# Shaping a nanobody to the helical surface of RelE

A single valine sits on a target helix with leucine, phenylalanine and valine side chains from the binder gathered around it. It belongs to RelE from Streptosporangiaceae, the mRNA-degrading endonuclease of the RelBE toxin-antitoxin system.

Target sequence: MSEYERAPFELVVGAAARRAISDKLPADIAVGAVEFITSALLENPYRVGKELHEPLTGVHSARLMRDWRILYEIHDEQEPREVHILDIRHRADAYQRR

Starting nanobody, 116 residues: QVQLQESGGGLVQAGGSLRLSCAASGNTSSIVVMGWYRQAPGKEREFVAGIRGGRINYADSVKGRFTISRDNAKNTVYLQMNSLKPEDTAVYYCAALDGDEFEVYWGQGTQVTVSS

Predicted structure:
Amino acid sequence: MSEYERAPFELVVGAAARRAISDKLPADIAVGAVEFITSALLENPYRVGKELHEPLTGVHSARLMRDWRILYEIHDEQEPREVHILDIRHRADAYQRR
Amino acid sequence: QVQLQESGGGLVQAGGSLRLSCAASGNTSSIVVMGWYRQAPGKEREFVAGIRGGRINYADSVKGRFTISRDNAKNTVYLQMNSLKPEDTAVYYCAALDGDEFEVYWGQGTQVTVSS
């Protein structure tokens, strides 16, 4: 590999996100979520979403299809670099309950 | 690994019916969702129908005309397509989601062509 390329981010799926994908999300959303978090999100987690404001500083949000949000953290200061998927929520509920 | 094999596609006149099948084989114990997608020439792949446990959802364009069902003993899902329209012409793909490994498996697709 070129000396200018960094290793890809590794994916870590938290308990809430795991439950959403495995048990709760509608079928099309669950499929879409897995395809997004294993591809575009890992390729560039900074581009596909935006960092939230307090009290959620450090948490990023990306859109999934029209009405859903993926909440994640970027751990870029370590090796391997990691993206931690925190939750997948409907946009009406995405930022409630801190 | 999971392998998916679609069957049942073909040519049918508008207003007709077809029944698609998708048989899953391999390590299916962690599959939590099975469903159908379709892709017409020059368009993006779109969701058609999905089943998770006993919960079913459909794309708006097919509600009332298509029915998804599952035979758990055979690890097979079906798509009954009634009142077919030329707009339903597409390659139909089966999908399965592994909830433990976070992987989506796709079949090779089966062509459905609806003539007027």
């Amino acid at each position: 590999m070129s000396e200018y390329e960094r290793a890809p981010f590794e994916l870590v799926v938290g308990a809430a996100a795991r439950r959403a994908i495995s048990d709760k999300l509608p079928a099309d959303i669950a499929v879409g979520a897995v395809e997004f978090i294993t591809s575009a999100l890992l390729e560039n987690p900074y581009r596909v979403g935006k960092e939230l404001h307090e009290p959620l500083t450090g948490v990023h949000s990306a859109r999934l299809m029209r009405d859903w949000r993926i909440l994640y953290e970027i751990h870029d200061e370590q090796e391997p670099r990691e993206v931690h998927i925190l939750d997948i929520r409907h946009r009406a509920d995405a930022y409630q309950r801190r | 690994q999971v392998q998916l094999q679609e069957s049942g596609g073909g040519l049918v006149q508008a207003g007709g019916s077809l029944r698609l099948s998708c048989a899953a084989s391999g390590n299916t114990s962690s599959i939590v969702v099975m469903g159908w997608y379709r892709q017409a020439p020059g368009k993006e792949r779109e969701f058609v129908a999905g089943i998770r446990g006993g919960r079913i959802n459909y794309a708006d364009s097919v509600k009332g005309r298509f029915t998804i069902s599952r035979d758990n003993a055979k690890n097979t899902v079906y798509l009954q397509m009634n009142s077919l329209k030329p707009e339903d012409t597409a390659v139909y793909y089966c999908a399965a989601l592994d909830g433990d490994e976070f992987e989506v498996y796709w079949g090779q697709g089966t062509q459905v062509t609806v003539s007027s």

Numbering runs sequentially along each chain and follows no antibody scheme. Every structure and outcome here is computed, and no binding has been measured.

That valine is target Val34, and its partners are Leu97, Phe102 and Val104 of the binder's CDR3 loop. In CDR2, Arg52 and Arg55 hydrogen-bond to the target backbone between Ile21 and Leu25. Each step modifies the baseline, meaning the best design so far, and is judged against it.

## 1. p.Leu97Arg and p.Gly99Leu

What happens when CDR3 takes on both an arginine and a leucine?

Result: Computed binding goes down sharply. In the baseline, Leu97 rests against target Ala30 and Val34, and the Gly99 backbone hydrogen-bonds to target Ser22. The variant cannot be placed reliably, so we cannot assign blame to either substitution. Both are dropped.

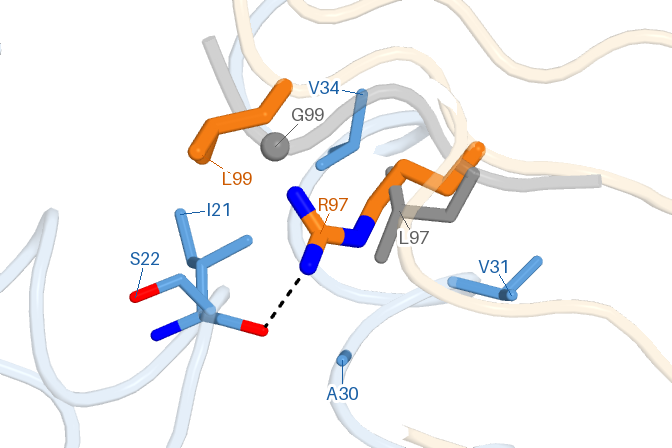
p.Leu97Arg and p.Gly99Leu near target Ser22, Ala30 and Val34, with old side chains gray, new ones orange and target residues blue. These views use one predicted model apiece and draw its polar contacts as dashes; only those that persist from model to model count as bonds in the text.

## 2. p.Asn57Asp

Does it matter whether this CDR2 residue is an amide or an acid?

Result: Predicted binding is essentially unchanged. Asn57 hydrogen-bonds to target Asp28, whereas Asp57 bonds to the backbone of target Ala27. One polar contact seems to stand in for another, and we keep the starting design.

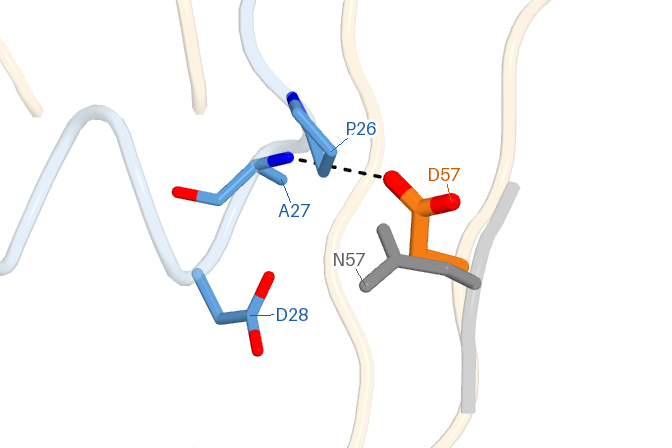
p.Asn57Asp beside target Pro26, Ala27 and Asp28.

## 3. p.Val104Arg

How does a long, positive side chain fare late in CDR3?

Result: It is predicted to be very damaging. Like valine, Arg104 lies against target Val31, Val34 and Glu35, and it adds a salt bridge to Glu35. However, binder Trp106 loses its hydrogen bond to that glutamate. The bridge probably cannot repay the cost of fitting a large, charged group beside the target's valines.

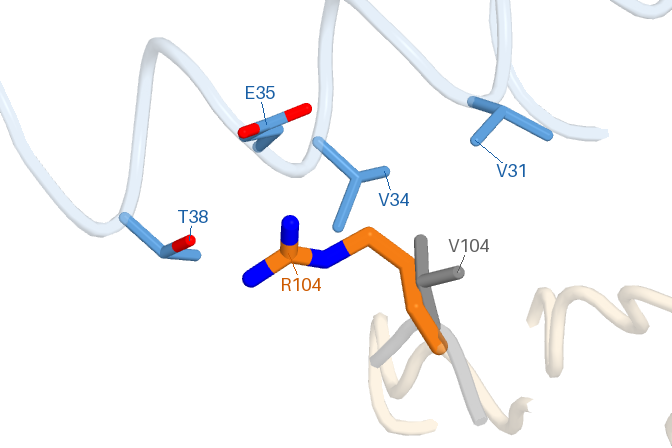
p.Val104Arg with target Val31, Val34 and Glu35.

## 4. p.Phe102Asp

What if an acid replaces this aromatic ring in CDR3?

Result: Predicted binding is reduced. Phe102 covers target Val13, Arg18, Ile21 and Val34, while Asp102 offers only a salt bridge to Arg18. Burying this largely nonpolar patch appears to be worth more than pairing charges.

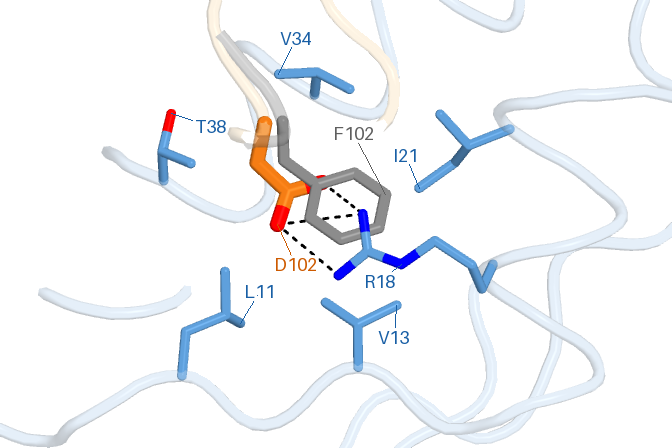
p.Phe102Asp with target Val13, Arg18, Ile21 and Val34.

## 5. p.Val104Thr

Threonine has nearly the shape of valine, so what does its hydroxyl do here?

Result: Computed binding goes down. Val104 fits against target Val31, Val34 and Glu35, but Thr104 only grazes them. With size almost constant, the added polarity is the likely cause.

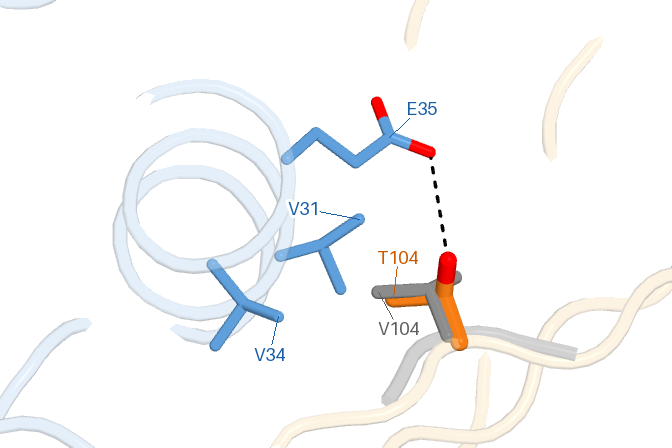
p.Val104Thr facing target Val31, Val34 and Glu35.

## 6. p.Ile51Thr and p.Phe102Pro

What follows from a threonine in CDR2 together with a proline in CDR3?

Result: The pair is predicted to be tolerated, though it is not carried forward. Binder residue 51 hardly reaches target Ala27 in either form. Pro102 gives up the ring's contacts with target Arg18 and Ile21 but retains Val13 and Val34. Unlike aspartate, it may preserve enough nonpolar contact.

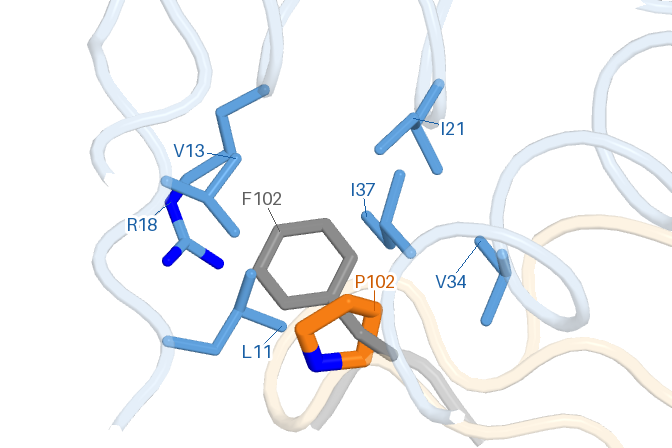
p.Phe102Pro with target Val13, Arg18, Ile21 and Val34.

## 7. p.Leu97Pro

And how does proline behave near the start of CDR3?

Result: Here predicted binding is reduced. Leu97 meets target Ala30 and Val34, while Pro97 meets Ala30 and Val31. Binder Phe102 and Val104 also lose touch with target Arg18 and Glu35, respectively, suggesting that the short, rigid residue disturbs the loop's fit.

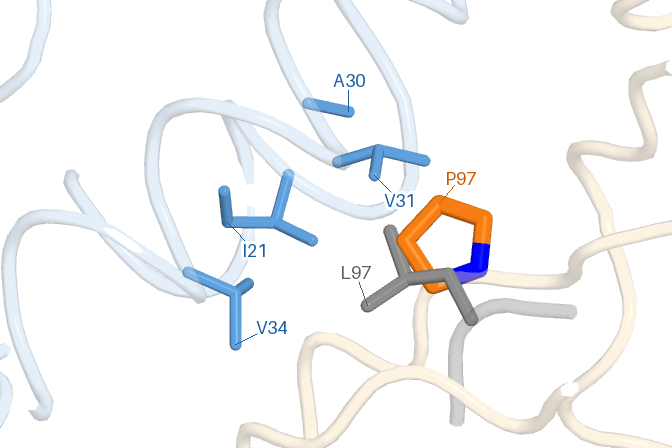
p.Leu97Pro near target Ala30, Val31 and Val34.

## 8. p.Val104Phe

What happens if binder position 104 stays nonpolar but grows?

Result: The substitution is predicted to be severely damaging. Valine nestles against target Val31, Val34 and Glu35, but phenylalanine yields no dependable arrangement of the complex. Crowding is plausible, although we have no contacts to confirm it.

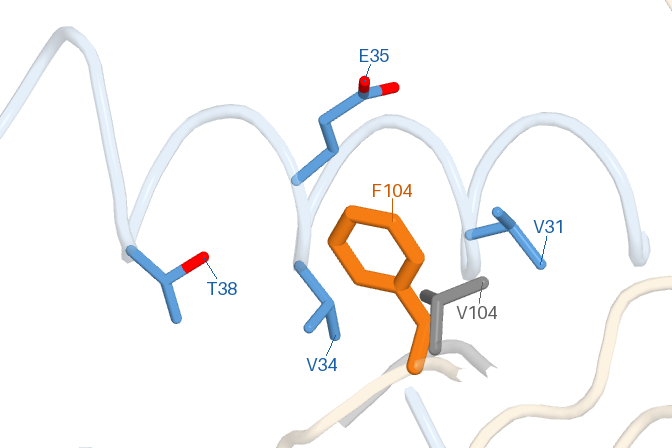
p.Val104Phe with target Val31, Val34, Glu35 and Thr38.

## 9. p.Gly50Ser

Does adding a small side chain in CDR2 make a difference?

Result: Computed binding goes down. Both residues merely brush target Ala27, which explains little. Elsewhere, binder Tyr37 trades its contact with target Val31 for a hydrogen bond to Asp28, and binder Arg55 loses its bond to the target Lys24 backbone. The effect may therefore be indirect.

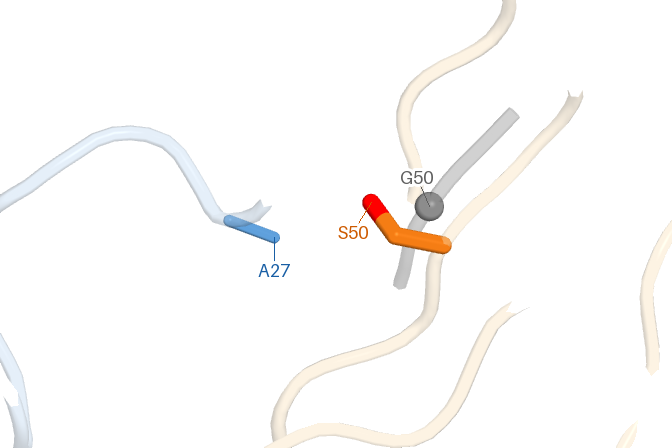
p.Gly50Ser beside target Ala27.

## 10. p.Leu97Tyr

How does an aromatic ring compare with this CDR3 leucine?

Result: Predicted binding is greatly reduced. Tyr97 keeps target Val34 and reaches Ile21, but leaves Ala30. The bond from binder Gly99 to target Ser22 also disappears. Taken with proline, this suggests a space well matched to leucine's shape.

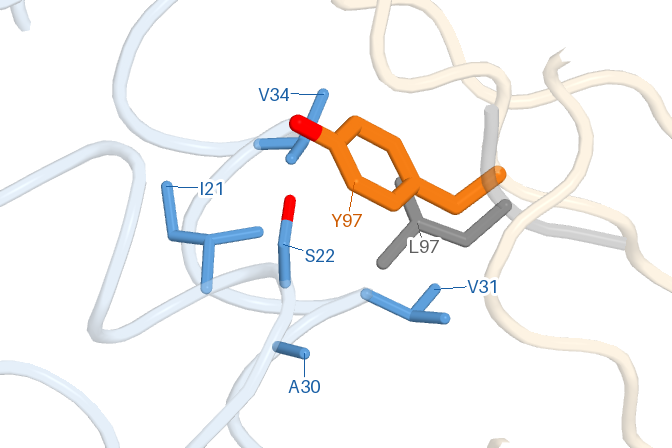
p.Leu97Tyr among target Ile21, Ala30 and Val34.

## 11. p.Gly99Trp

What if the smallest residue in CDR3 becomes the largest?

Result: Computed binding goes down steeply. Trp99 leans on target Arg18 and Ile21, but glycine's backbone bond to target Ser22 is gone, and binder Phe102 parts from Arg18. The broad indole may fit awkwardly, though these contacts alone do not explain so large a drop.

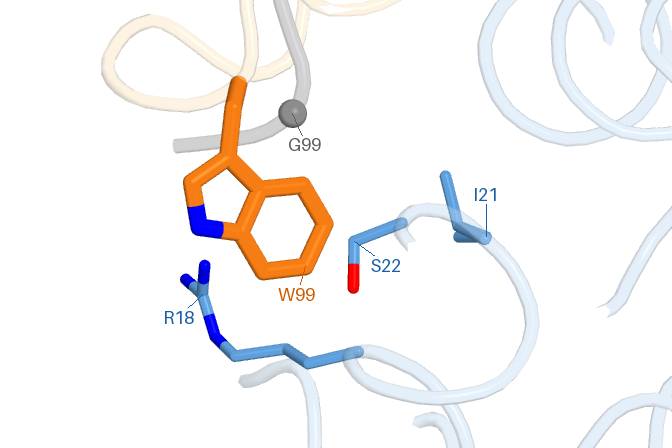
p.Gly99Trp with target Arg18, Ile21 and Ser22.

## 12. p.Asn57Asp and p.Glu103Lys

What happens when the CDR2 aspartate returns alongside a charge reversal in CDR3?

Result: Predicted binding is improved, and both substitutions enter the baseline. Asp57 exchanges the bond to target Asp28 for one to the Ala27 backbone, and also settles against target Pro26. Binder residue 103 only skims target Val34, before and after. Since aspartate alone is neutral in step 2, position 103 probably contributes, alone or in combination, but its contacts do not show how.

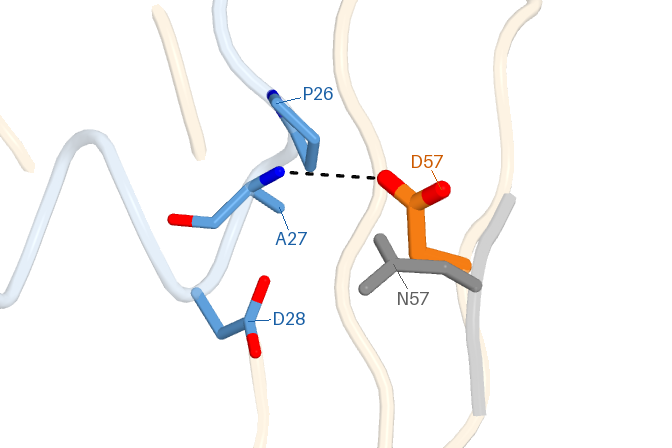
p.Asn57Asp with target Pro26, Ala27 and Asp28.

## 13. p.Ile51Glu and p.Lys103Thr

How does this baseline respond to another acid in CDR2 and a threonine in place of its new lysine?

Result: Predicted binding stays about the same, so the baseline stands. Binder positions 51 and 103 remain at the fringe of target Ala27 and Val34, respectively. Lysine itself seems dispensable, and removing glutamate may be what matters in step 12.

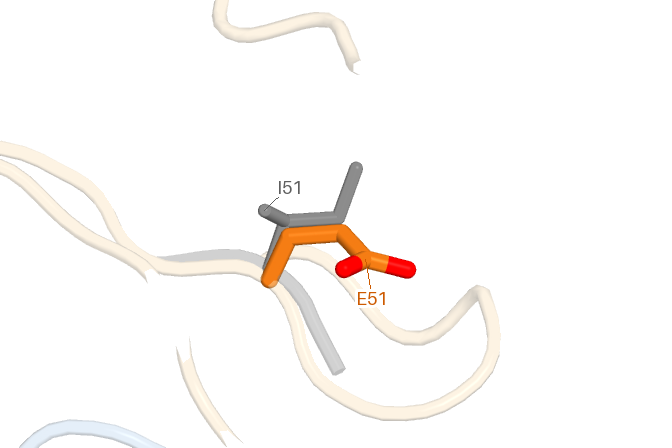
p.Ile51Glu, with no target residue near enough to draw.

## 14. p.Phe102Asp

Does this CDR3 aspartate behave any differently on the current baseline?

Result: It is again predicted to be damaging, now severely. A salt bridge to target Arg18 once more replaces the ring's contacts with target Val13, Arg18, Ile21 and Val34. The repeat strengthens the case for a nonpolar residue.

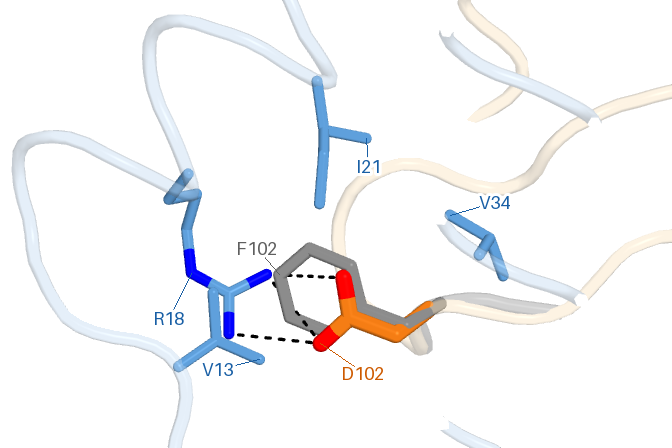
p.Phe102Asp beside target Val13, Arg18, Ile21 and Val34.

## 15. p.Phe102Leu

What about leucine at the same position?

Result: Leucine is predicted to be tolerated. It retains target Val13, Arg18 and Ile21 while letting go of Val34. Nonpolar character apparently matters more than aromaticity. With no clear gain, Phe102 stays.

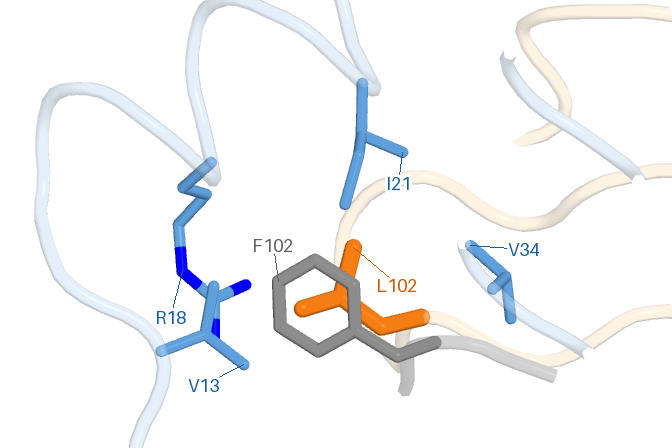
p.Phe102Leu with target Val13, Arg18, Ile21 and Val34.

## 16. p.Arg52Leu and p.Leu97Gly

What comes of putting a leucine into CDR2 while taking one out of CDR3?

Result: Computed binding goes down a long way. Leu52 touches target Ser22, Asp23 and Ala27, but its side chain cannot reproduce arginine's hydrogen bonds to the target backbone. Gly97 has no lasting contact where leucine spans target Ala30, Val31 and Val34. Either loss could matter, and this step cannot separate them.

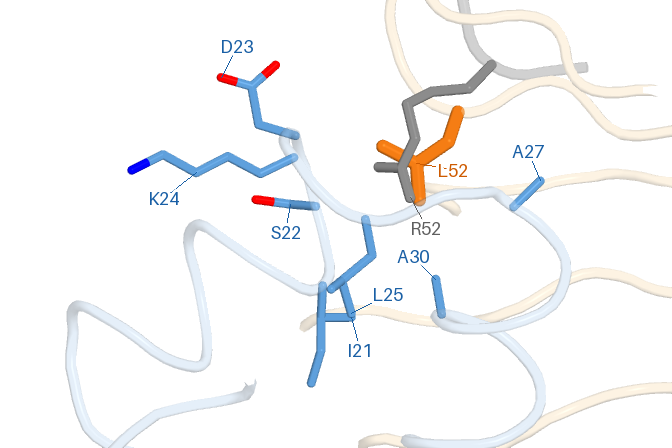
p.Arg52Leu near target Ser22, Asp23, Leu25 and Ala27.

## 17. p.Gly99Ile

How does a branched, nonpolar side chain do in place of the CDR3 glycine?

Result: It is predicted to be advantageous and joins the baseline. Gly99 by now scarcely touches target Arg18 and Ser22, whereas Ile99 presses on target Ile21 and hydrogen-bonds through its backbone to Arg18. Binder Leu97 gains target Ile21, and binder Phe102 leaves Arg18 while reaching target Leu11 and Ile37. Isoleucine may complete a hydrophobic cluster for which tryptophan is too bulky, although the two are tested on different baselines.

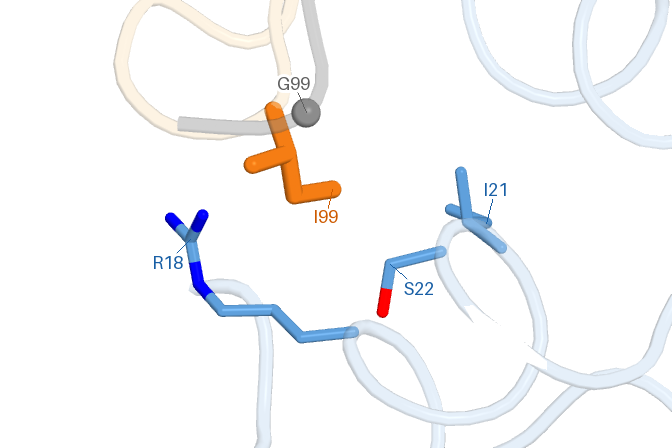
p.Gly99Ile with target Arg18, Ile21 and Ser22.

## 18. p.Arg52Gln

What happens when this CDR2 residue loses its charge but stays polar?

Result: Predicted binding is effectively unchanged. Arg52 now lies along target Ser22 to Leu25 and bonds to the backbone of Asp23, Lys24 and Leu25. Gln52 bonds instead to the target backbone at Ile21 and Ser22. The charge looks optional, though arginine remains in the baseline.

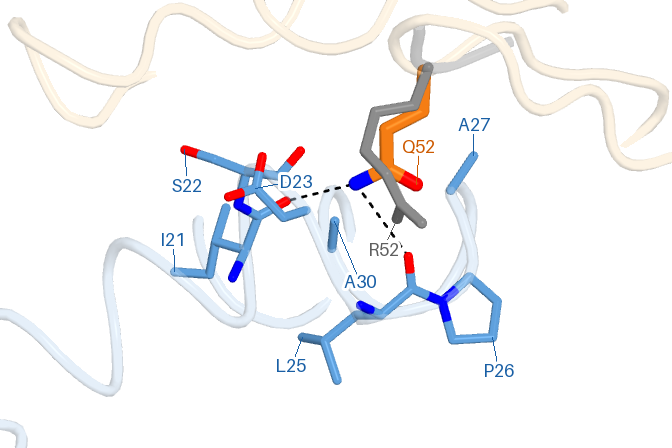
p.Arg52Gln beside target Ile21, Ser22, Asp23 and Leu25.

## 19. p.Arg52Tyr

And what does tyrosine do there?

Result: It too is predicted to be tolerated, without displacing arginine. Tyr52 runs along target Ile21 to Lys24 and preserves the backbone bonds to Asp23 and Lys24, though not Leu25. Arginine, glutamine and tyrosine can all donate hydrogen bonds, which may be why each serves.

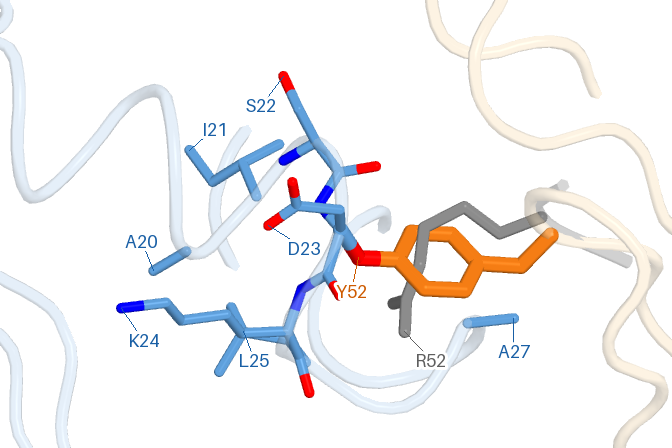
p.Arg52Tyr with target Ile21, Ser22, Asp23 and Lys24.

## What does this target want from a binder?

The best design carries p.Asn57Asp, p.Gly99Ile and p.Glu103Lys, and its predicted binding is improved over the start.

Final sequence: QVQLQESGGGLVQAGGSLRLSCAASGNTSSIVVMGWYRQAPGKEREFVAGIRGGRIDYADSVKGRFTISRDNAKNTVYLQMNSLKPEDTAVYYCAALDIDEFKVYWGQGTQVTVSS

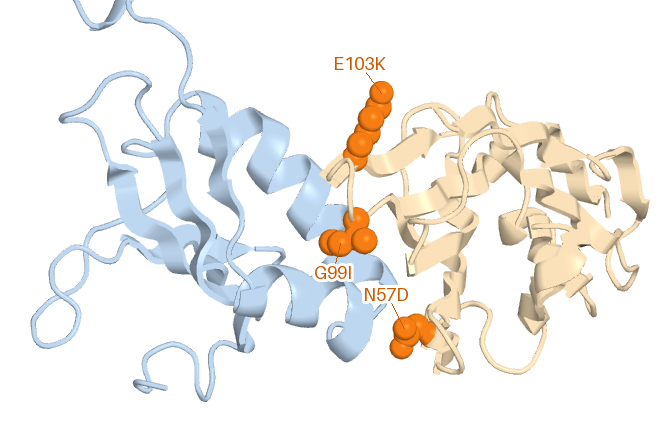
The whole final complex, with the target pale blue, the binder pale orange and side chains that differ from the start as orange spheres.

The predictions favor a closely fitted, nonpolar CDR3 over target Ile21, Val31 and Val34. Binder positions 97 and 104 are the most selective, with leucine and valine outperforming every alternative tried. Position 99 benefits from isoleucine, while position 102 accepts phenylalanine, leucine and apparently proline.

Around that core, they favor polar contacts: a hydrogen-bond donor at binder position 52 facing the target backbone, and Asp57 beside target Pro26 and Ala27, combined with replacement of binder Glu103. In the final model, binder Arg55 also bonds to the target Lys24 backbone, and framework residues Arg45 and Trp106 engage target Glu35.

They disfavor large aromatic residues at binder positions 97, 99 and 104, proline at 97, threonine at 104 and serine at 50. They also disfavor charged residues at 102 and 104, where computed binding goes down even when a salt bridge forms.